Designing a minibinder against a response regulator transcription factor

Target sequence: MVLSERSALDCRILEPEDNGNRTVRILIVEDDRHIVETLREPLEAEGHAVDVAGDGRTGDRKAADGAYDVVVLEWNLPGMSGLDICRRLREATSEVPVMMLTARDDASDSVTGLDAGADDCVGKPFHVEAFLARLRAVVRRAGTQRSALYRAGVIEVDVRRRCAMVDGEELALSAREYQLLEYLVRNAGIVLERERIEEQVWGAPFEEPSNAVGVFISRLRRKLGEAGAAIETIRGLGYRVPA

Starting binder sequence: ELTPQEEAEEFLEEFLKEFLEALERGELTEKVYKRFMRRFLQYEAEFAQEYDDDEIDDMMFENLNLIKRLYKESQ

The predicted pose of the binder on its target:
């Protein structure tokens, strides 16, 4: 029962991943624990990584520092309002998709949120399945309307095409190499700890580190040629590519 | 003598057999799952250090994704 060309398991195990159903990292900034669990459970069931901030200041810091694919902001938060967080993200030129949660589906609040730079506003109470549909639409619109290109110097990663280029020439990467490079480039300027890379790229947090990250970094550097110098080793911590 | 492809396939065959047995018996606690994942990643690292083969890398990638999917579905 081995997934290989010679001894393939039944076809359902060998089916390719759904093209339009990639997993994403989601930040929920919400102080109401009941609402958090109502959103977290179905999002994790769909395979997404969900991080939570219970107050505005923590949410602001995480939204600014993290590499989330979408941020869900409660309007009324202890510390800093969700509206203020959204404005600060846009003033810092962040293009991260933002969904606002409002106290009710009030057109005035929706206009204010959208004018502040939110990509959608959802009134409470909301139906969970409708929320998920709106979140998927926000993520999809960001993918089609924003540049799908990420850069670290001369290295470009096209997330939509799932390919990487150096000076316009496409690299021949294995799937693991691509995922590792995408993660590095999407987080350009940030030191990514080895344990974090293992968790995000391999999906397996460990108490005991493996050498997998180091091996695949070495492979990437080789395939990148001169551009491989852009992947910096930060001794004792991990790796970084320049912003 | 086994080719690198055959070596990887033998590891994956034995690994999947043990994993599926644990799954079938309801023995896949989080601790047990993490132990399986550690074994997989240790093997992948050692193998990738010795052999530079994109096809084998992709085979390892696909099998790891299968294991993660099976665990997630079992929860």
């Amino acid at each position: 029962m081995v997934l290989s060309e010679r001894s393939a398991l039944d076809c359902r195990i060998l089916e390719p991943e759904d093209n339009g159903n990639r997993t994403v990292r989601i930040l929920i900034v919400e102080d109401d624990r009941h609402i958090v669990e109502t959103l977290r459970e179905p999002l994790e069931a769909e395979g997404h990584a969900v991080d939570v901030a219970g107050d505005g200041r923590t949410g602001d810091r995480k939204a600014a520092d993290g590499a989330y694919d979408v941020v869900v902001l409660e309007w009324n938060l202890p510390g800093m309002s969700g509206l203020d967080i959204c404005r600060r993200l846009r003033e810092a030129t962040s293009e991260v998709p933002v969904m606002m949660l409002t106290a009710r589906d009030d057109a005035s609040d929706s206009v204010t949120g959208l004018d502040a730079g939110a990509d959608d506003c959802v009134g409470k109470p909301f139906h969970v399945e409708a929320f998920l549909a709106r979140l998927r639409a926000v993520v999809r619109r960001a993918g089609t309307q924003r540049s799908a290109l990420y850069r670290a110097g001369v290295i470009e990663v096209d997330v939509r095409r799932r390919c990487a280029m150096v000076d316009g020439e496409e690299l021949a990467l294995s799937a693991r190499e691509y995922q590792l490079l995408e993660y590095l480039v999407r987080n350009a300027g940030i030191v990514l700890e080895r344990e974090r890379i293992e968790e995000q790229v391999w999906g397996a947090p460990f108490e005991e580190p493996s050498n997998a990250v180091g091996v695949f970094i070495s492979r990437l550097r080789r395939k990148l040629g001169e551009a491989g110098a852009a992947i910096e080793t930060i001794r004792g911590l991990g790796y970084r590519v320049p912003a | 003598e086994l080719t690198p492809q055959e070596e990887a396939e033998e590891f994956l065959e034995e690994f999947l057999k043990e994993f599926l047995e644990a799954l079938e018996r309801g023995e896949l606690t989080e601790k047990v799952y993490k132990r399986f994942m550690r074994r997989f990643l240790q093997y992948e690292a050692e193998f990738a250090q010795e052999y530079d083969d994109d096809e084998i890398d992709d085979m390892m990638f696909e099998n790891l994704n299968l294991i993660k999917r099976l665990y997630k579905e079992s929860q």

Every structure and effect described here is predicted, and none rests on a binding measurement.

Trial 1. The Q42D+A48Y+D57I variant is predicted to bind far worse than the starting design, which remains the parent. In the parent, Ala48 lies against target Phe216, and Asp57 forms a salt bridge with target Arg219. The variant has no reliable pose. Tyrosine may be too bulky for position 48, but the three effects cannot be separated.

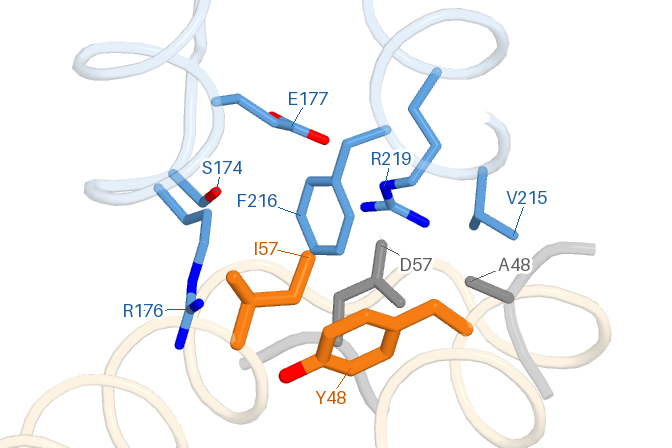
D57I and A48Y near target Glu177, Phe216 and Arg219, with old side chains gray, new ones orange and target residues blue. Each close-up shows one of several predicted models, with close polar atoms joined by dashes; some don't hold up in repeat predictions, and the text doesn't count them.

Trial 2. The E44I+D52Y+D58V+F61V mutant should bind much less avidly than the parent, and it finds no dependable placement. It removes the acids that pair with target Arg176, Arg219 and Arg222, along with Asp58's hydrogen bond to the target backbone and the Phe61 ring. Uncharged replacements probably serve this arginine-rich surface poorly.

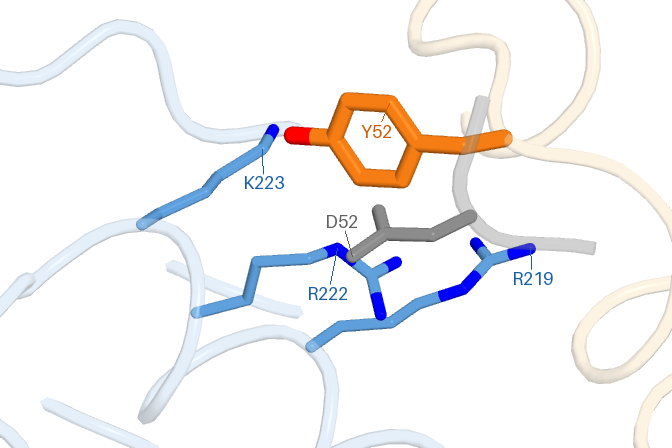
D52Y beside target Arg219, Arg222 and Lys223.

Trial 3. When you put A45P+Y51L into the binder, predicted affinity falls steeply and the pose becomes uncertain. Binder Ala45 sits in helix 2 against target Asn211 and Ala212, and proline, lacking an amide hydrogen, could distort that helix. Binder Tyr51 bonds to target Arg219 through its backbone, which leucine could in principle also do.

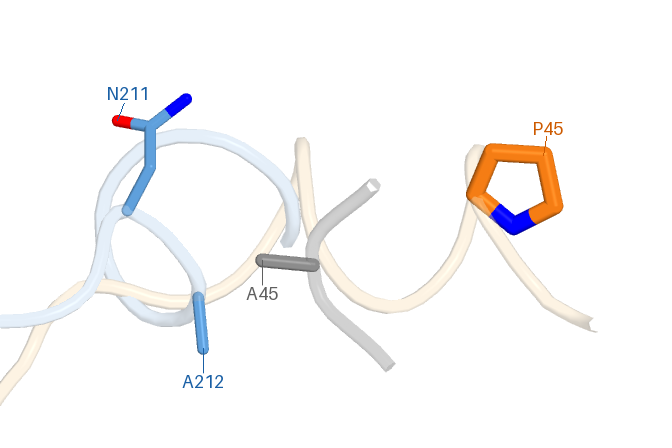
A45P near target Asn211 and Ala212, overlaid on the parent's pose.

Trial 4. All told, the E6M+E13Q+A48L variant is expected to bind far more weakly, with no settled pose. Binder Glu6 and Glu13 have no lasting target contact, so suspicion falls on position 48, where a larger side chain may again crowd target Phe216.

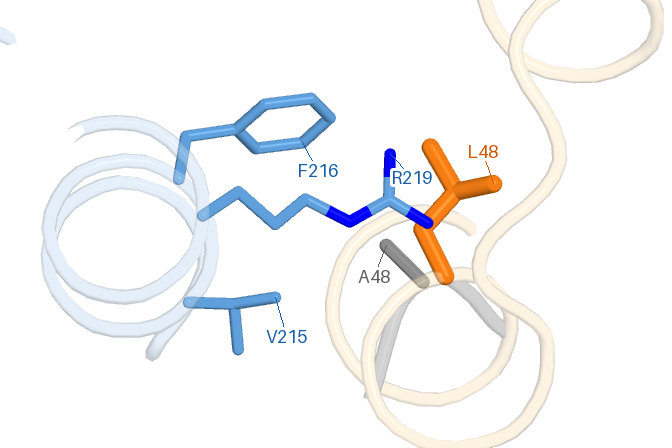
A48L near target Val215, Phe216 and Arg219, overlaid on the parent's pose.

Trial 5. The K34R+D57I+N63D variant outperforms the parent in predicted binding and becomes the new parent. The pose shifts. Where Lys34 only grazed the target, Arg34 rests on target Pro205 and forms a salt bridge with Glu207, while binder Asp63 gains one with target Arg6. Binder Ile57 gives up the bridge to target Arg219 but keeps the Phe216 contact and removes a negative charge near Glu177. Any of these may contribute, and D57I alone seems unlikely to explain trial 1.

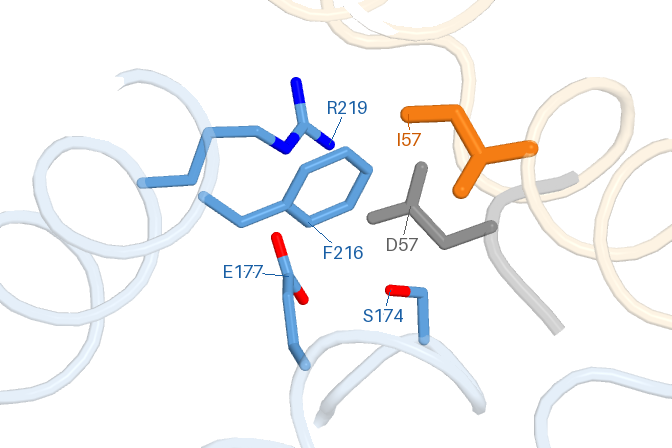
D57I among target Ser174, Glu177, Phe216 and Arg219.

Trial 6. The A48E+I57M+M60A+N65Q mutant should bind far less avidly than the parent, and its placement is unreliable. Binder positions 60 and 65 have no regular target contact, whereas Ala48 and Ile57 both touch target Phe216. Glutamate and a flexible methionine may fit that ring less well than the compact nonpolar pair.

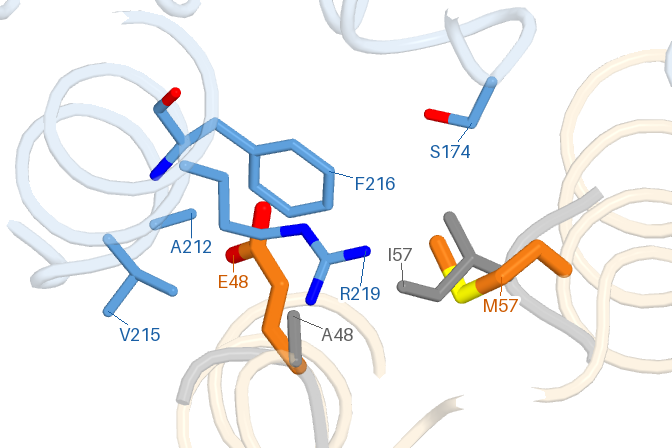
A48E and I57M near target Phe216 and Arg219, overlaid on the parent's pose.

Trial 7. With L41A+Q49E in the binder, predicted affinity rises, and this variant becomes the parent. Ala41 still touches target Trp202 and Phe206, and Glu49 keeps glutamine's contact with target Val215. Elsewhere, binder Tyr33 reaches target Ala204 and binder Arg38 engages target Phe206 and the Glu208 backbone, although hydrogen bonds from binder positions 51 and 68 disappear. The smaller residue at 41 perhaps lets helix 2 settle against the target loop.

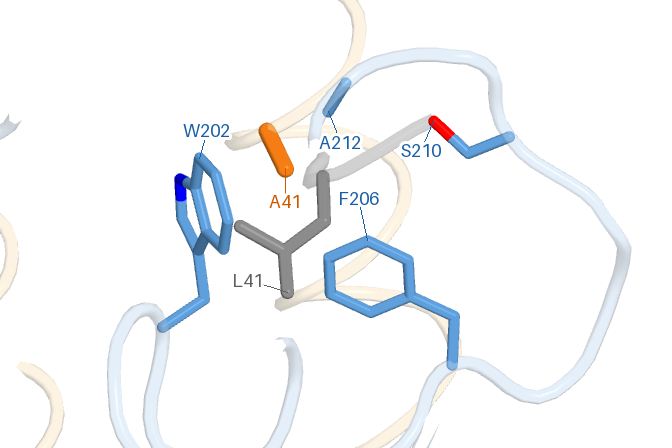
L41A beside target Trp202, Phe206, Ser210 and Ala212.

Trial 8. Taken together, L12Y+E13K+E62N+L64S is predicted to strengthen binding, and the variant is carried forward as the parent. Binder position 64 trades leucine's packing on target Trp202 for a serine hydrogen bond to target Arg176. Binder Tyr12 and Lys13 make no sustained target contact, Asn62 merely brushes target Leu14, and a few other contacts lapse. The new hydrogen bond is a plausible, unisolated source of the gain.

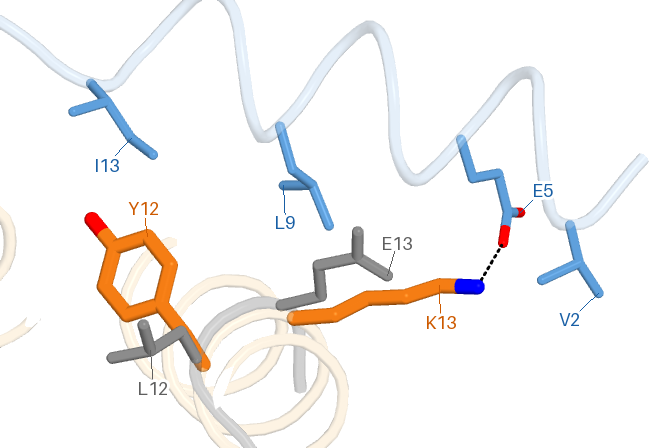
E13K and L12Y with target Val2, Glu5, Leu9 and Ile13, the old binder overlaid on the new pose.

Trial 9. The L20M+S64A variant falls far short of the parent in predicted binding. Binder position 20 stays off the interface, while Ala64, lacking the hydroxyl, loses the hydrogen bond to target Arg176 and hardly reaches it. This supports a role for serine, though Met20 could also disturb the binder's fold.

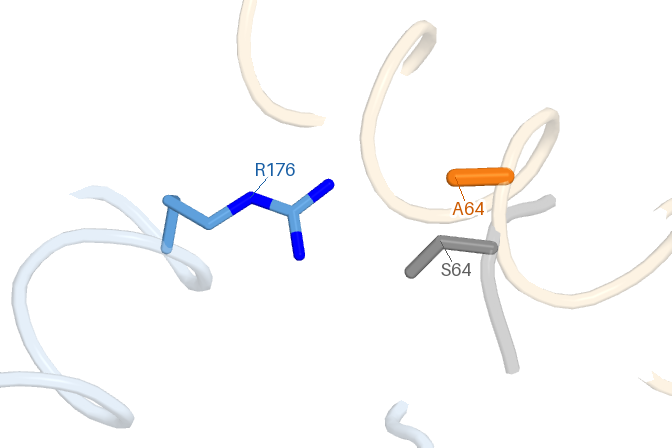
S64A beside target Arg176.

Trial 10. The Y33Q+A45G+F61W mutant should bind much less avidly, and no convincing pose emerges. In the parent, Tyr33 touches target Ala204, Ala45 meets target Ala212 and Val215, and Phe61 lies on target Ala175, Arg176 and Gln179. Glycine removes a packing methyl group and tends to loosen helices, while tryptophan may overfill the phenylalanine's site.

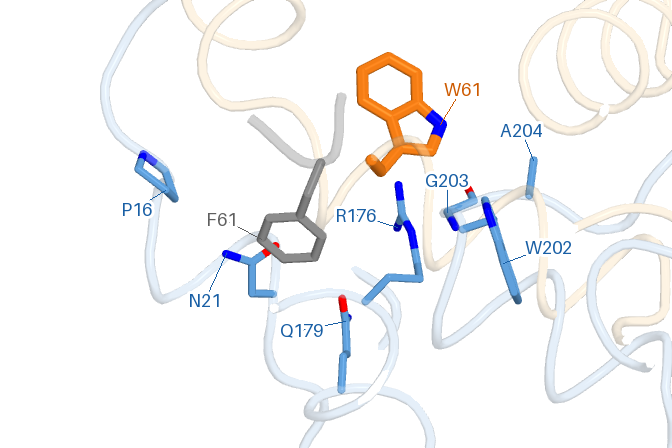
F61W near target Arg176, Gln179 and Trp202, overlaid on the parent's pose.

Trial 11. Put R35K+A41S+E44K+A45F into the binder and predicted affinity drops sharply, leaving no trustworthy pose. Binder Glu44 pairs with target Arg176 and hydrogen-bonds to Trp202, so lysine there would probably turn attraction into repulsion. The flanking alanines also change, one becoming polar and the other bulky.

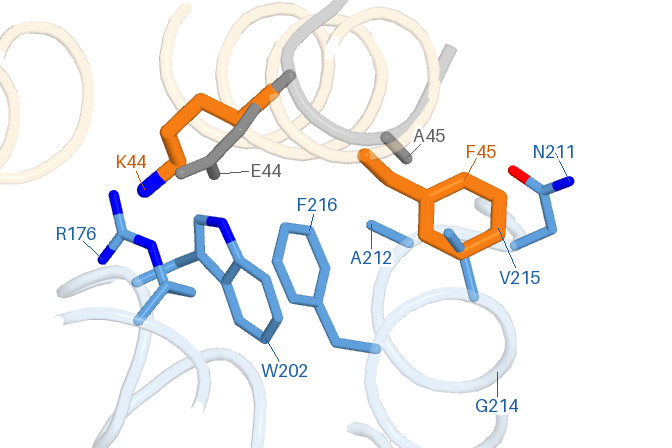
A45F and E44K near target Arg176, Trp202, Ala212 and Phe216, overlaid on the parent's pose.

Trial 12. Overall, the K13V+L20Y+M37Y+D54W variant is computed to bind far more weakly. In a shifted pose, binder Tyr37 reaches target Trp202 and binder Trp54 lies on target Ala172 and Leu173. However, Asp54's salt bridges to target Arg219 and Lys223 vanish, as does packing by binder Lys31, Tyr33 and Ala41. The new contacts apparently cannot make up for these losses.

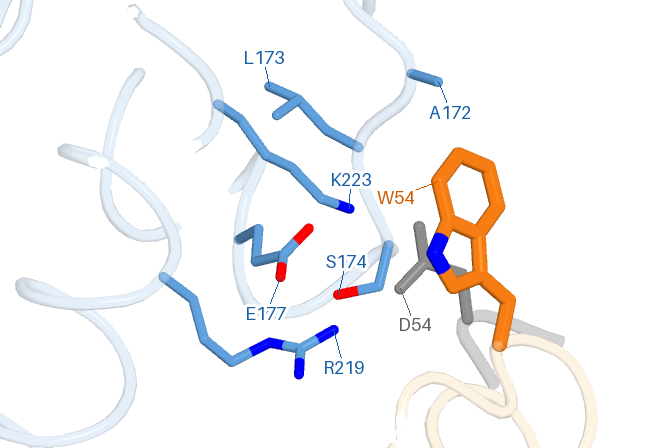
D54W among target Ala172, Leu173, Arg219 and Lys223.

Trial 13. The F61L+R69Y variant underperforms the parent by a wide margin in predicted binding and has no clear pose. Leucine lacks the flat face that Phe61 offers target Ala175, Arg176 and Gln179, and tyrosine cannot keep Arg69's salt bridge to target Glu17. Either loss could matter.

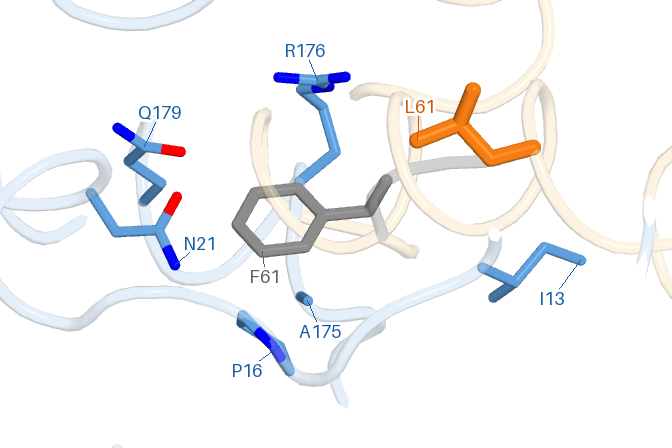
F61L near target Ala175, Arg176 and Gln179, overlaid on the parent's pose.

Trial 14. The A22V+Q42D+N62D+N65K mutant should bind about as well as the parent, which is retained. The pose moves, and binder Asp42 keeps a hydrogen bond to target Ser210 but loses the one to Asn211. Binder Asp62 and Lys65 touch target Arg12 and Glu15, and binder Arg38 gains a salt bridge to target Glu208, without net benefit. Since Q42D is tolerated here, A48Y looks the likeliest cause of the trial 1 result.

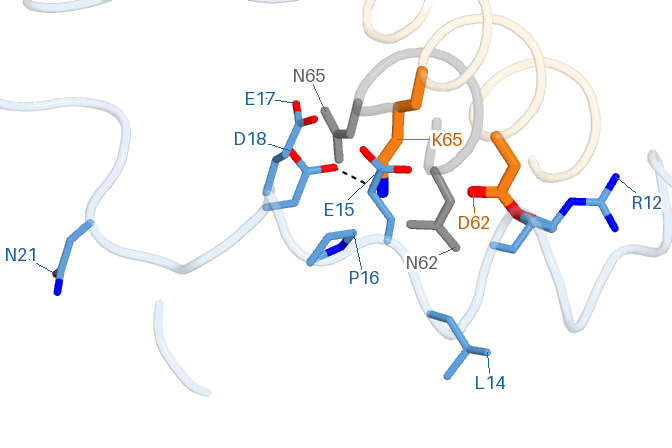
N62D and N65K near target Arg12, Leu14, Glu15 and Glu17.

Trial 15. When E6D+E9A+R38A+D52A goes into the binder, predicted affinity falls heavily and the docking becomes doubtful. Binder Arg38 lies along target Phe206, Glu208 and Ser210 and hydrogen-bonds to that loop's backbone, while binder Asp52 pairs with target Arg219. Alanine can do neither job, which probably matters more than the helix 1 substitutions.

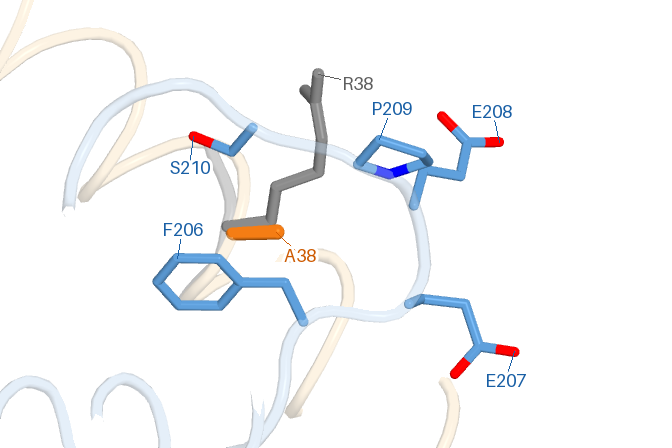
R38A beside target Phe206 through Ser210, overlaid on the parent's pose.

Trial 16. On balance, the K13G+E44Y+K68G+R69H variant is expected to bind much more weakly, with no firm pose. It removes the charges that pair binder Glu44 with target Arg176 and binder Arg69 with target Glu17. Two new glycines may also destabilize the binder's helices.

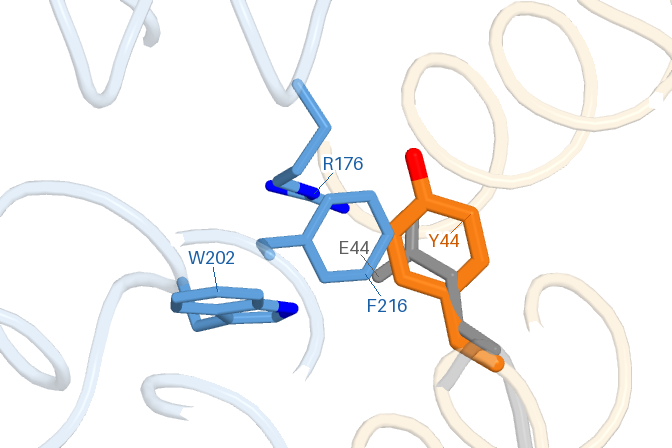
E44Y near target Arg176, Trp202 and Phe216, overlaid on the parent's pose.

Trial 17. The E9D+K13R+K31Y+A41M variant trails the parent greatly in predicted binding and cannot be placed reliably. Methionine restores bulk where Ala41 meets target Trp202 and Phe206, which may undo the fit reached in trial 7. Replacing Lys31 also removes a positive charge beside target Glu207.

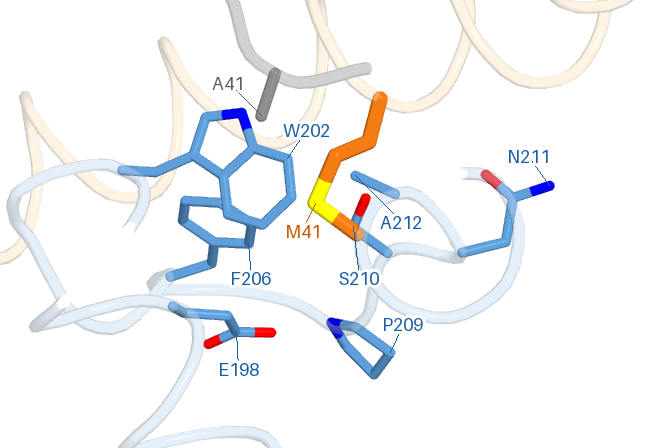
A41M near target Trp202, Phe206 and Ala212, overlaid on the parent's pose.

Trial 18. The K13Q+K31L+N65H mutant should bind far less avidly than the parent, and its pose is unresolved. Binder Lys31 is again lost from beside target Glu207, but Lys13 has no lasting target contact and Asn65 only skims target Glu17. These modest contacts do not readily explain so large a drop.

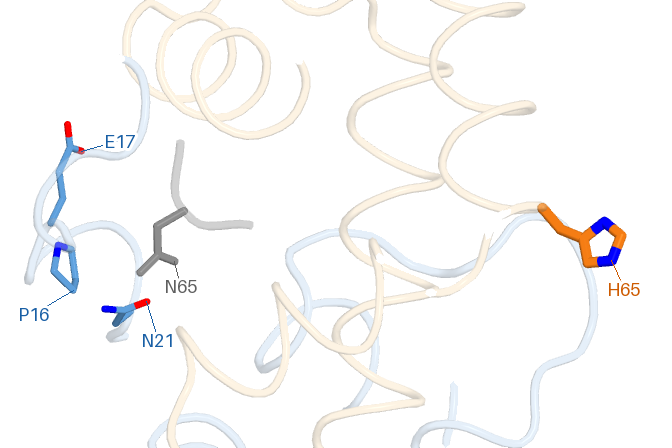
N65H near target Pro16, Glu17 and Asn21, overlaid on the parent's pose.

The best design is the trial 8 variant, which carries L12Y+E13K+K34R+L41A+Q49E+D57I+E62N+N63D+L64S. It is predicted to bind far better than the starting design, with a confidently modelled interface.

Final binder sequence: ELTPQEEAEEFYKEFLKEFLEALERGELTEKVYRRFMRRFAQYEAEFAEEYDDDEIIDMMFNDSNLIKRLYKESQ

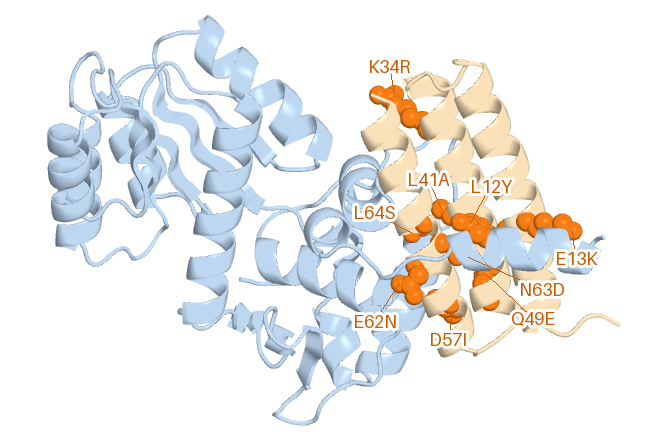
The final complex, with the target pale blue, the binder pale orange and side chains that differ from the start as orange spheres.

The predictions favor an interface carried by binder helices 2 and 3, though every trial combines substitutions, so preferences at single positions remain inferences. Along the target loop from Ala204 to Ser210, they favor basic side chains at binder positions 31, 34 and 38, with Tyr33 and Met37 covering target Ala204. Alanines at binder positions 41, 45 and 48 suit the close approach to target Trp202, Phe206, Ala212, Val215 and Phe216, and binder Ile57 adds nonpolar packing on Phe216.

Around target Arg176, the favored binder residues are an acid at 44, phenylalanine at 61 and a hydrogen-bonding serine at 64, with Asp58 bonding to the neighbouring target backbone. Binder acids at 52 and 54 complement target Arg219 and Lys223, and binder Arg69 pairs with target Glu17. The predictions argue against enlarging the three alanines, placing proline or glycine in the contacting helices, resizing Phe61, or giving up these charge pairs for bulkier packing.